Design review of a nanobody against acyl-coenzyme A thioesterase THEM4

The target is acyl-coenzyme A thioesterase THEM4 from Gammaproteobacteria: MAAATSPYDPGSQEATYWQARQRLASATRALNEKLVSTDIDPELAAALTEKIEGLAAELSQAQQVTGLVDMAKRGQRGTIDDVMGELVSVGGRSHPCSPELLWQEEPNRIIGTVTFGQAFEGPPGHVHGGWVAGVLDHLMGMTHVRTGHPGMTGGLSVRYLKPTPLNQRIEVSAQATELDDKRTEVKAEMRFGETTTATAEAIFVRVDREKFGFETP

The starting binder is a 125-residue nanobody: QVQLVESGGGSVQAGGSLRLSCAASGSTLIFYIFGWFRQAPGKEREGVAALVAKSGETYYANSVKGRFTVSLDNAKNTVYLQMNSLKPEDTALYYCAAKRIGWFMYGPPEDYRYWGQGTQVTVSA

The predicted pose of the binder on its target:
Amino acid sequence: MAAATSPYDPGSQEATYWQARQRLASATRALNEKLVSTDIDPELAAALTEKIEGLAAELSQAQQVTGLVDMAKRGQRGTIDDVMGELVSVGGRSHPCSPELLWQEEPNRIIGTVTFGQAFEGPPGHVHGGWVAGVLDHLMGMTHVRTGHPGMTGGLSVRYLKPTPLNQRIEVSAQATELDDKRTEVKAEMRFGETTTATAEAIFVRVDREKFGFETP
Amino acid sequence: QVQLVESGGGSVQAGGSLRLSCAASGSTLIFYIFGWFRQAPGKEREGVAALVAKSGETYYANSVKGRFTVSLDNAKNTVYLQMNSLKPEDTALYYCAAKRIGWFMYGPPEDYRYWGQGTQVTVSA
Repeated sequence: MAAATSPYDPGSQEATYWQARQRLASATRALNEKLVSTDIDPELAAALTEKIEGLAAELSQAQQVTGLVDMAKRGQRGTIDDVMGELVSVGGRSHPCSPELLWQEEPNRIIGTVTFGQAFEGPPGHVHGGWVAGVLDHLMGMTHVRTGHPGMTGGLSVRYLKPTPLNQRIEVSAQATELDDKRTEVKAEMRFGETTTATAEAIFVRVDREKFGFETP
Repeated sequence: QVQLVESGGGSVQAGGSLRLSCAASGSTLIFYIFGWFRQAPGKEREGVAALVAKSGETYYANSVKGRFTVSLDNAKNTVYLQMNSLKPEDTALYYCAAKRIGWFMYGPPEDYRYWGQGTQVTVSA
């Protein structure tokens, strides 16, 4: 799988900004991974706490933003779609709590890969089912949005077929199919090699276009 | 990787008509929403009309509904804005814009990555 394609022009202000944020997220993810994979005694834990609290205090001195729309409006951050691709909690390239998800888009299909470190462990040696569902939900939402038919889901069904292993390259995909003039079905799967470990499906029901406009929610 | 070039602006008396054109080139355009925006002096840029290339679905601001029609000629990769029954308050610099189909379907100007340079429309009383 090739690396995810950057949505930014090379050398642009947006590209430079998000590359720096992605490196910061990567460093934070590495810290989180070590925090759950190290036998940390209480004295070391106290020392690390002070350092981390100091970093948070430094960030409190910088300009604050109230969500993804506010971030997009600050300029040179790209579109709101760009900011969502960077900072949504599941799948965001620059989100420190997200597993690293890489994806490629097609008109009615998204394919991608994800690796879950020990920070995402649920059943021993395997990914927590909530993170499995979260990644599938995110891909399905992206796939639905790209169909160009506004709609809302009534639910999401996830089936866990086999445990998804930690520290392995996991393949994910979602596919949209128009059922009729009002409904779109989105199906997704998570795979390790030839083994499907989870599937998901949802039905999106189209809403009146007049509920969507040129304004931000 | 989309380029947009508007044309067709000009001056017209109230009640008249104009058709704006937006020639689009670049990446596979079916993945895009094309929007028309306008900006009058001293005012914020506002959405006028939009078209989803893939589905053909359209959206219009209330102020232009029934008077303006957006359309796409796939063979020419050209988006049109037909403006009928023009009023002096329609006077503005009109922009063609494009975004990937996204979470805020039509969305505000900040959601559009590609912009044309604009074409002036002036409607005299």

The site combines helices and loops. In the starting design, binder W103 in CDR3 lies against target M84, G141, M142 and V145, while binder F37, A50, Y59, Y106 and P108 gather around F214 in the target's C-terminal tail. CDR2 reaches target P107, N108 and H149. Numbering runs sequentially along each chain and follows no antibody scheme.

All structures and binding changes here are computed predictions, not laboratory measurements. Each variant is made from the best design so far, the current lead, and compared with it.

When K to L at position 54 and F to M at position 104 are introduced, the predicted complex is about as tight as before. In CDR2, K54 hydrogen bonds to target N108 and the backbone of target P107, whereas leucine only rests against target P107 and R146. In CDR3, methionine keeps the phenylalanine's contacts with target I80 and P217, trades target V69 for D81, and bonds to that aspartate through its backbone. Losses and gains may cancel, and neither mutation is kept.

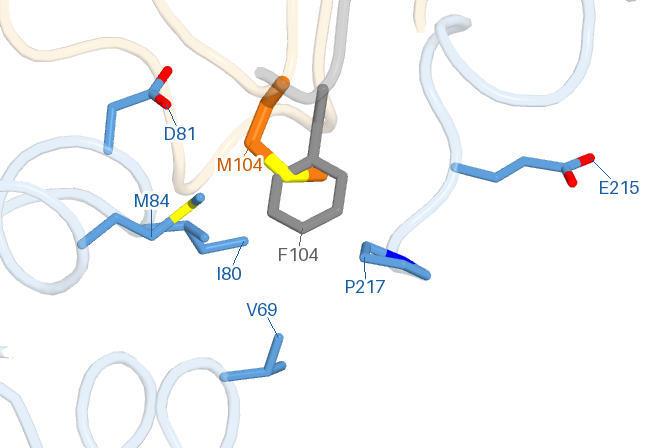
F to M at position 104 near target I80, D81 and P217, with the old side chain gray, the new one orange and target residues blue. Here and below, any dashes link polar atoms that lie close in one sampled model; some don't hold up in repeat predictions, and the text doesn't count them.

With S to Y at position 55, the binder is predicted to bind about as readily as before. The CDR2 serine only grazes target G148 and H149. Tyrosine lies against both, reaches target R209, and hydrogen bonds to target H149 and the T147 backbone. However, binder E57 loses its own bond to that histidine, so the larger side chain may just substitute one interaction for another. Serine stays.

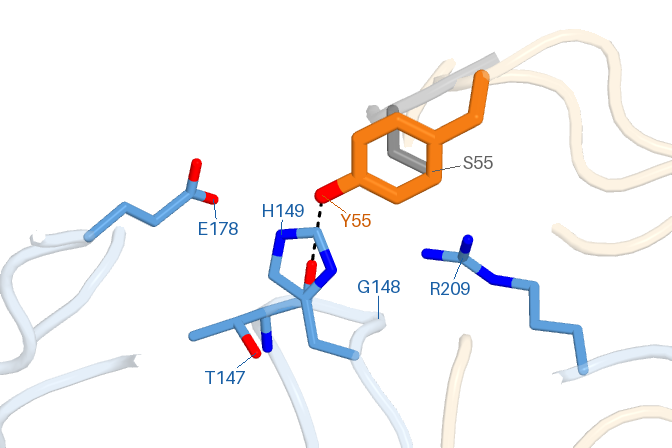
S to Y at position 55, with target T147, G148, H149 and R209.

As a result of F to S at position 31, predicted affinity is neither clearly gained nor lost. The CDR1 phenylalanine touches target P107, while serine finds no lasting partner. The binder shifts, taking its F37 and A50 off target F214 and forming backbone hydrogen bonds from CDR3 to target R209 and E215. The new pose may compensate for the lost packing, and the starting design remains the current lead.

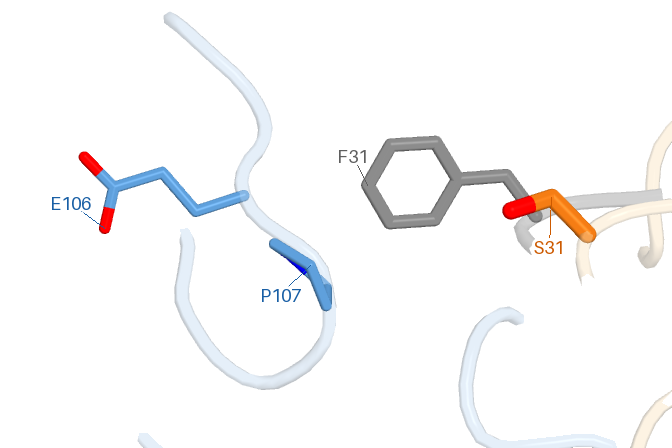
F to S at position 31, with target E106 and P107.

Taken on its own, I to L at position 101 appears to favor binding in the prediction. This CDR3 isoleucine contacts target V145, R146 and G148 and makes a backbone hydrogen bond to R146. Leucine retains only the packing against R146 and G148, while binder Y106 gains contact with target G213. Moving the side-chain branch away from the backbone may let the loop settle better, but the contacts alone do not explain the gain. This variant becomes the current lead.

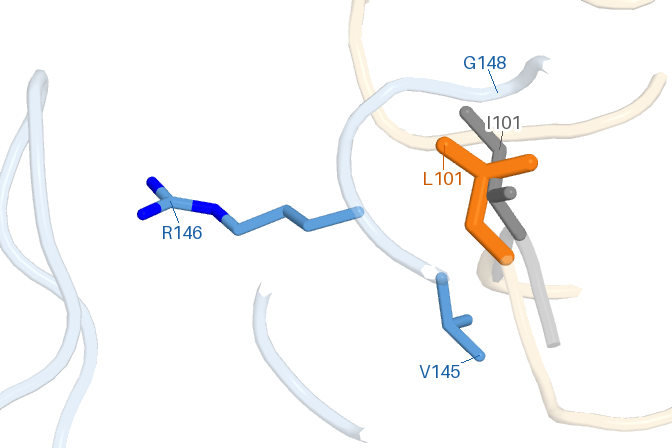
I to L at position 101, with target V145, R146 and G148.

Computed affinity following G to Y at position 107 turns out lower. The backbone hydrogen bond from this CDR3 position to target G213 survives, but the ring adds no contact. Packing along the tail is rearranged: binder Y59, F104 and P108 lose target F214, P217 and T216 respectively, although binder Y106 picks up T216. A bulky residue here seems to disturb its neighbors, and glycine is retained.

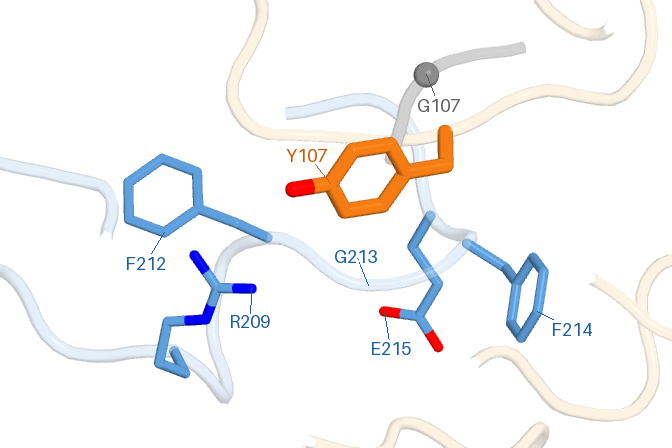
G to Y at position 107, with target F212, G213, F214 and E215.

The binder with S to G at position 55 and G to L at position 102 is expected to bind less tightly than the current lead. In that lead, S55 sits against target G148 and H149 and hydrogen bonds to the G148 backbone, all of which glycine gives up. In CDR3, G102 hardly meets target D81 and V145, whereas leucine presses on D81 and makes a backbone bond to target R146. Binder V52 and L101 also lose target G148. Loosening around that residue may be the cost, though either mutation could be responsible. Both are dropped.

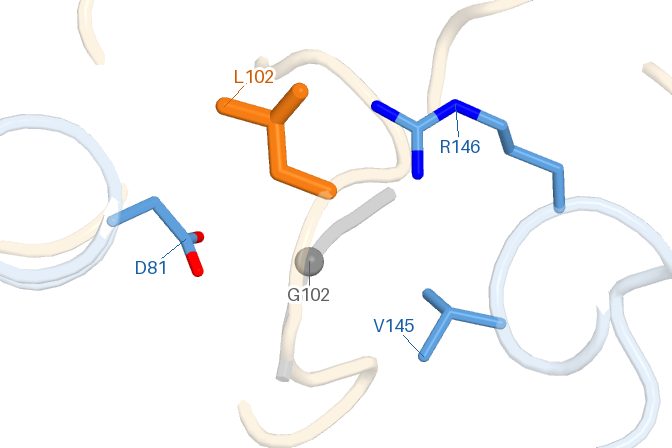
G to L at position 102, with target D81, V145 and R146.

When Y to M at position 106 and Y to E at position 112 are introduced, the modelled complex is far weaker. In the current lead's CDR3, Y106 lies against target G213 and F214, and Y112 brushes target T79 and F214. The variant cannot be placed reliably, so its contacts are unknown. Removing both rings may undermine the loop's shape or its surface for target F214. The tyrosines stay.

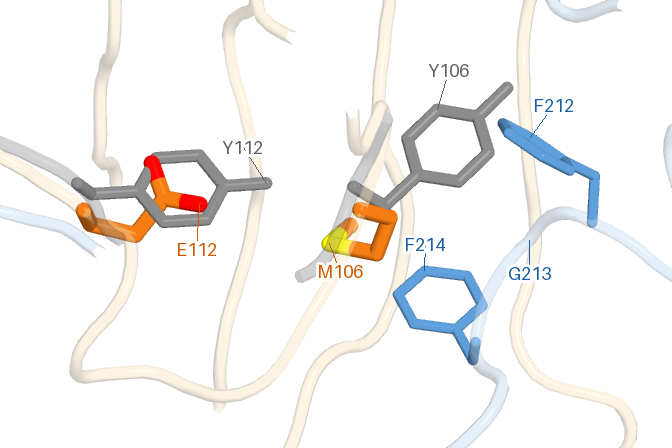
Y to M at position 106 and Y to E at position 112, with target F212, G213 and F214.

Carrying R to K at position 100 and E to S at position 110, the binder is predicted to engage the target much as before. Both positions are in CDR3. Lysine preserves the arginine's salt bridge to target E105, along with its proximity to the like-charged target R146. Serine, like the glutamate it replaces, only skims target T79. The interface chemistry changes little, which fits the result, and neither mutation is carried forward.

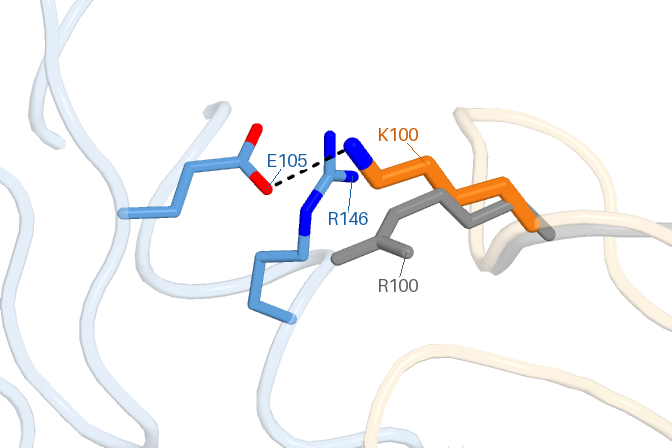
R to K at position 100, with target E105 and R146.

As a result of L to I at position 101 and M to Y at position 105, predicted affinity falls. Isoleucine keeps target G148 but touches target V145 in place of R146. In CDR3, tyrosine retains the methionine's packing against target G148 and P150, adding target F212 and a hydrogen bond to the G148 backbone. Those additions do not explain a loss. Undoing the earlier gain at position 101 may account for it, so the tyrosine cannot be judged separately. The current lead stands.

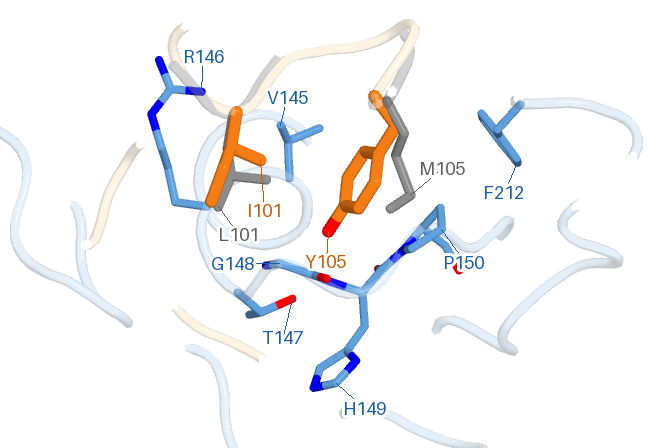
L to I at position 101 and M to Y at position 105, with target V145, R146, G148, P150 and F212.

Taken together, F to H at position 104 and E to L at position 110 appear to favor binding in the model. Histidine keeps the current lead's contacts with target M84 and P217 but gives up target I80. Where glutamate scarcely reaches target T79, leucine settles against target A72, K73 and I80. Binder P108 also gains target I80, and binder K54 and D111 bond to the backbones of target R146 and D81 respectively. New nonpolar packing at position 110 is a plausible cause, especially as serine made none, but the mutations are not tested apart. Both enter the current lead.

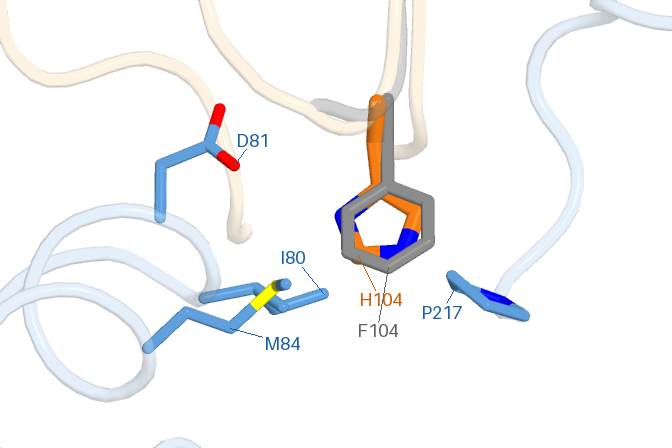
F to H at position 104, with target I80, D81, M84 and P217.

Predicted affinity following K to R at position 54 and H to V at position 104 comes out higher. Arginine keeps the lysine's hydrogen bonds to target N108 and the backbones of target P107 and R146, and also lies against target T147. Valine retains target P217, exchanges target M84 for I80 and D81, and makes a backbone bond to D81. Methionine made the same contacts without a gain when paired with L54, so the benefit may lie in the hydrogen-bond donor at 54, the compact valine, or both. The pair is carried forward.

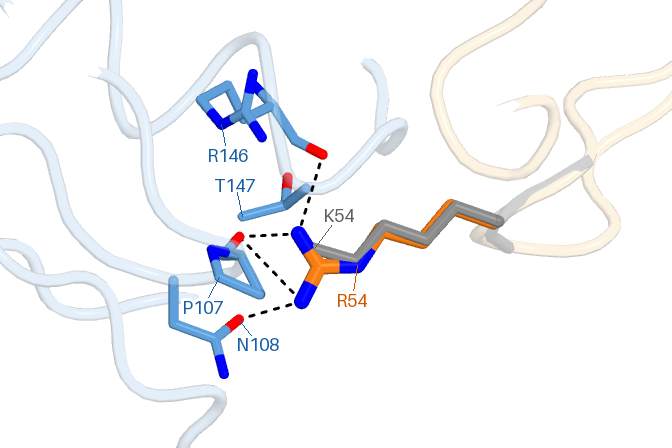
K to R at position 54, with target P107, N108, R146 and T147.

The binder with P to R at position 108 is expected to hold the target less tightly than the current lead. This CDR3 proline touches target I80, F214, E215 and T216, bridging a helix and the tail. Arginine makes no stable contact, and binder F37, Y59 and V104 lose target F214, G213 and P217 respectively. The rigid ring probably supplies both packing and loop shape, which a long, flexible, charged side chain cannot replace. Proline stays.

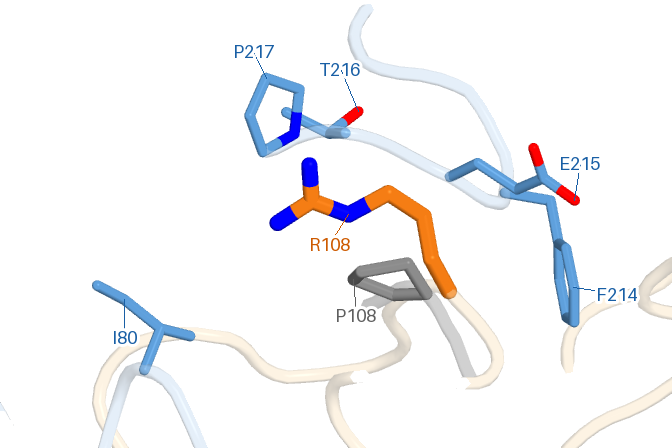
P to R at position 108, with target I80, F214, E215 and T216.

When R to Q at position 54 and E to R at position 57 are introduced, the predicted complex is much weaker. Of the contacts made by R54, glutamine keeps only the bond to the target R146 backbone. In CDR2, E57 forms a salt bridge with target R209, touches target P150 and hydrogen bonds to target H149. Arginine there keeps only the histidine bond and brings positive charge near target R206. Charge reversal beside this basic patch and the lost bonds at position 54 may both contribute. Neither mutation is kept.

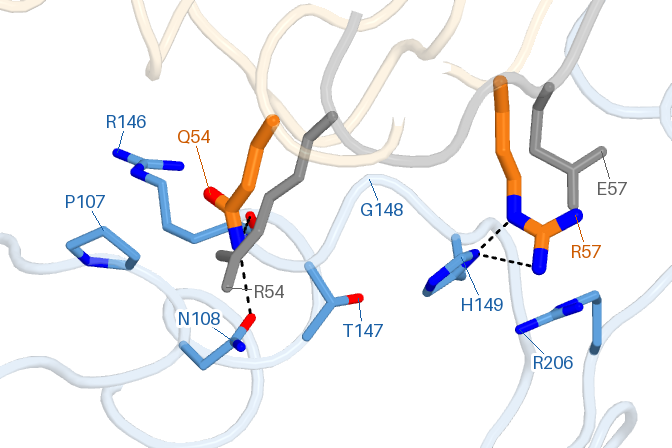
R to Q at position 54 and E to R at position 57, with target P107, N108, R146, H149 and R206.

With G to A at position 107, the binder is predicted to bind far less readily. Alanine touches target F214, but the glycine's backbone hydrogen bond to target G213 disappears. Binder F37 and Y59 both lose target F214, and Y59 loses target G213 too. Tyrosine kept the backbone bond in an earlier lead and still did worse, so that bond cannot be the whole explanation. Both replacements separate binder Y59 from target F214, suggesting that seating the tail depends on glycine's small size or backbone freedom. The current lead is unchanged.

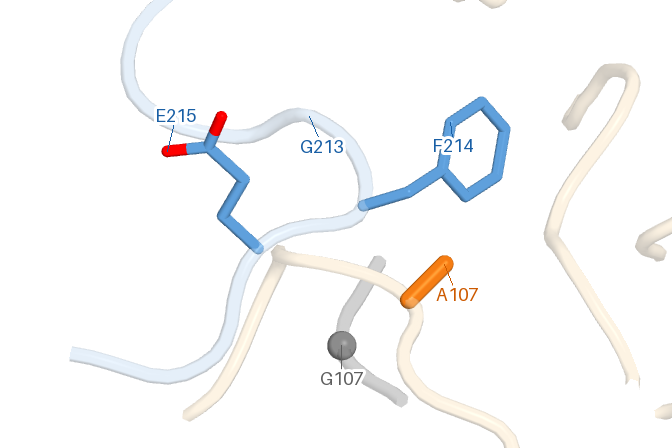
G to A at position 107, with target G213, F214 and E215.

As a result of G to I at position 102, computed affinity drops sharply. Glycine makes only glancing contact with target D81 and V145, and the isoleucine variant has no dependable pose from which to read contacts. A branched side chain may crowd this space or distort the loop beside binder W103, which would also fit the loss in the variant containing L102. The mutation is discarded.

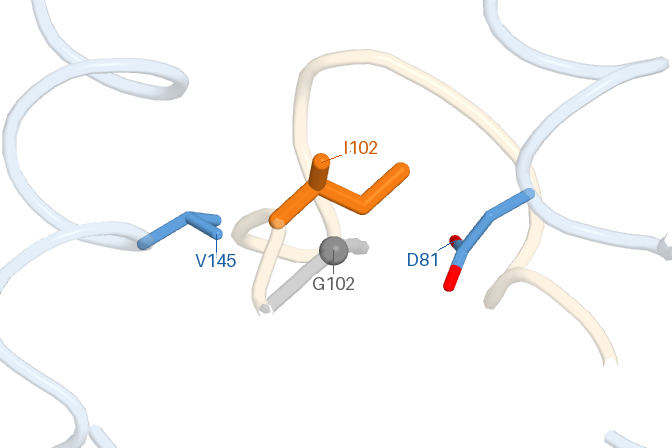
G to I at position 102, with the variant laid onto the earlier design's pose beside target D81 and V145.

The best design overall is the variant that introduces R54 and V104: QVQLVESGGGSVQAGGSLRLSCAASGSTLIFYIFGWFRQAPGKEREGVAALVARSGETYYANSVKGRFTVSLDNAKNTVYLQMNSLKPEDTALYYCAAKRLGWVMYGPPLDYRYWGQGTQVTVSA

It differs from the start by K to R at position 54, I to L at position 101, F to V at position 104 and E to L at position 110. It is predicted to bind far better than the starting design, with a confidently modelled interface.

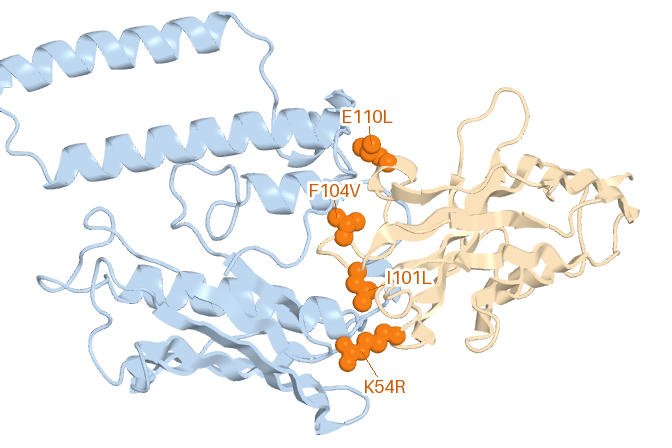
The whole final complex, with the target pale blue, the binder pale orange and the side chains that differ from the start as orange spheres.

Against this target, the predictions favor a largely hydrophobic CDR3 surface. Binder W103 lies against the helices bearing target M84 and M142, while binder F37, A50, Y59, Y106 and P108 surround target F214. Leucine is preferred to isoleucine at binder position 101. Valine at 104 and leucine at 110 provide nonpolar packing around target I80, although each is supported only as part of a pair of mutations.

Around that core, the predictions favor complementary polar groups: a long hydrogen-bond donor at binder position 54, an acid at 57 facing target R209, and a positive residue at 100 facing target E105. Binder positions 31 and 55 each tolerate a substitution in the starting design, without benefit. The changes to avoid are adding side chains at binder G102 or G107, replacing P108 with arginine, removing Y106 and Y112 together, and reversing the charge at 57 while shortening the donor at 54. Extra contacts at a mutated position do not reliably improve predicted binding, so check whether the rest of the binder keeps its hold on the target's G148 loop and C-terminal tail.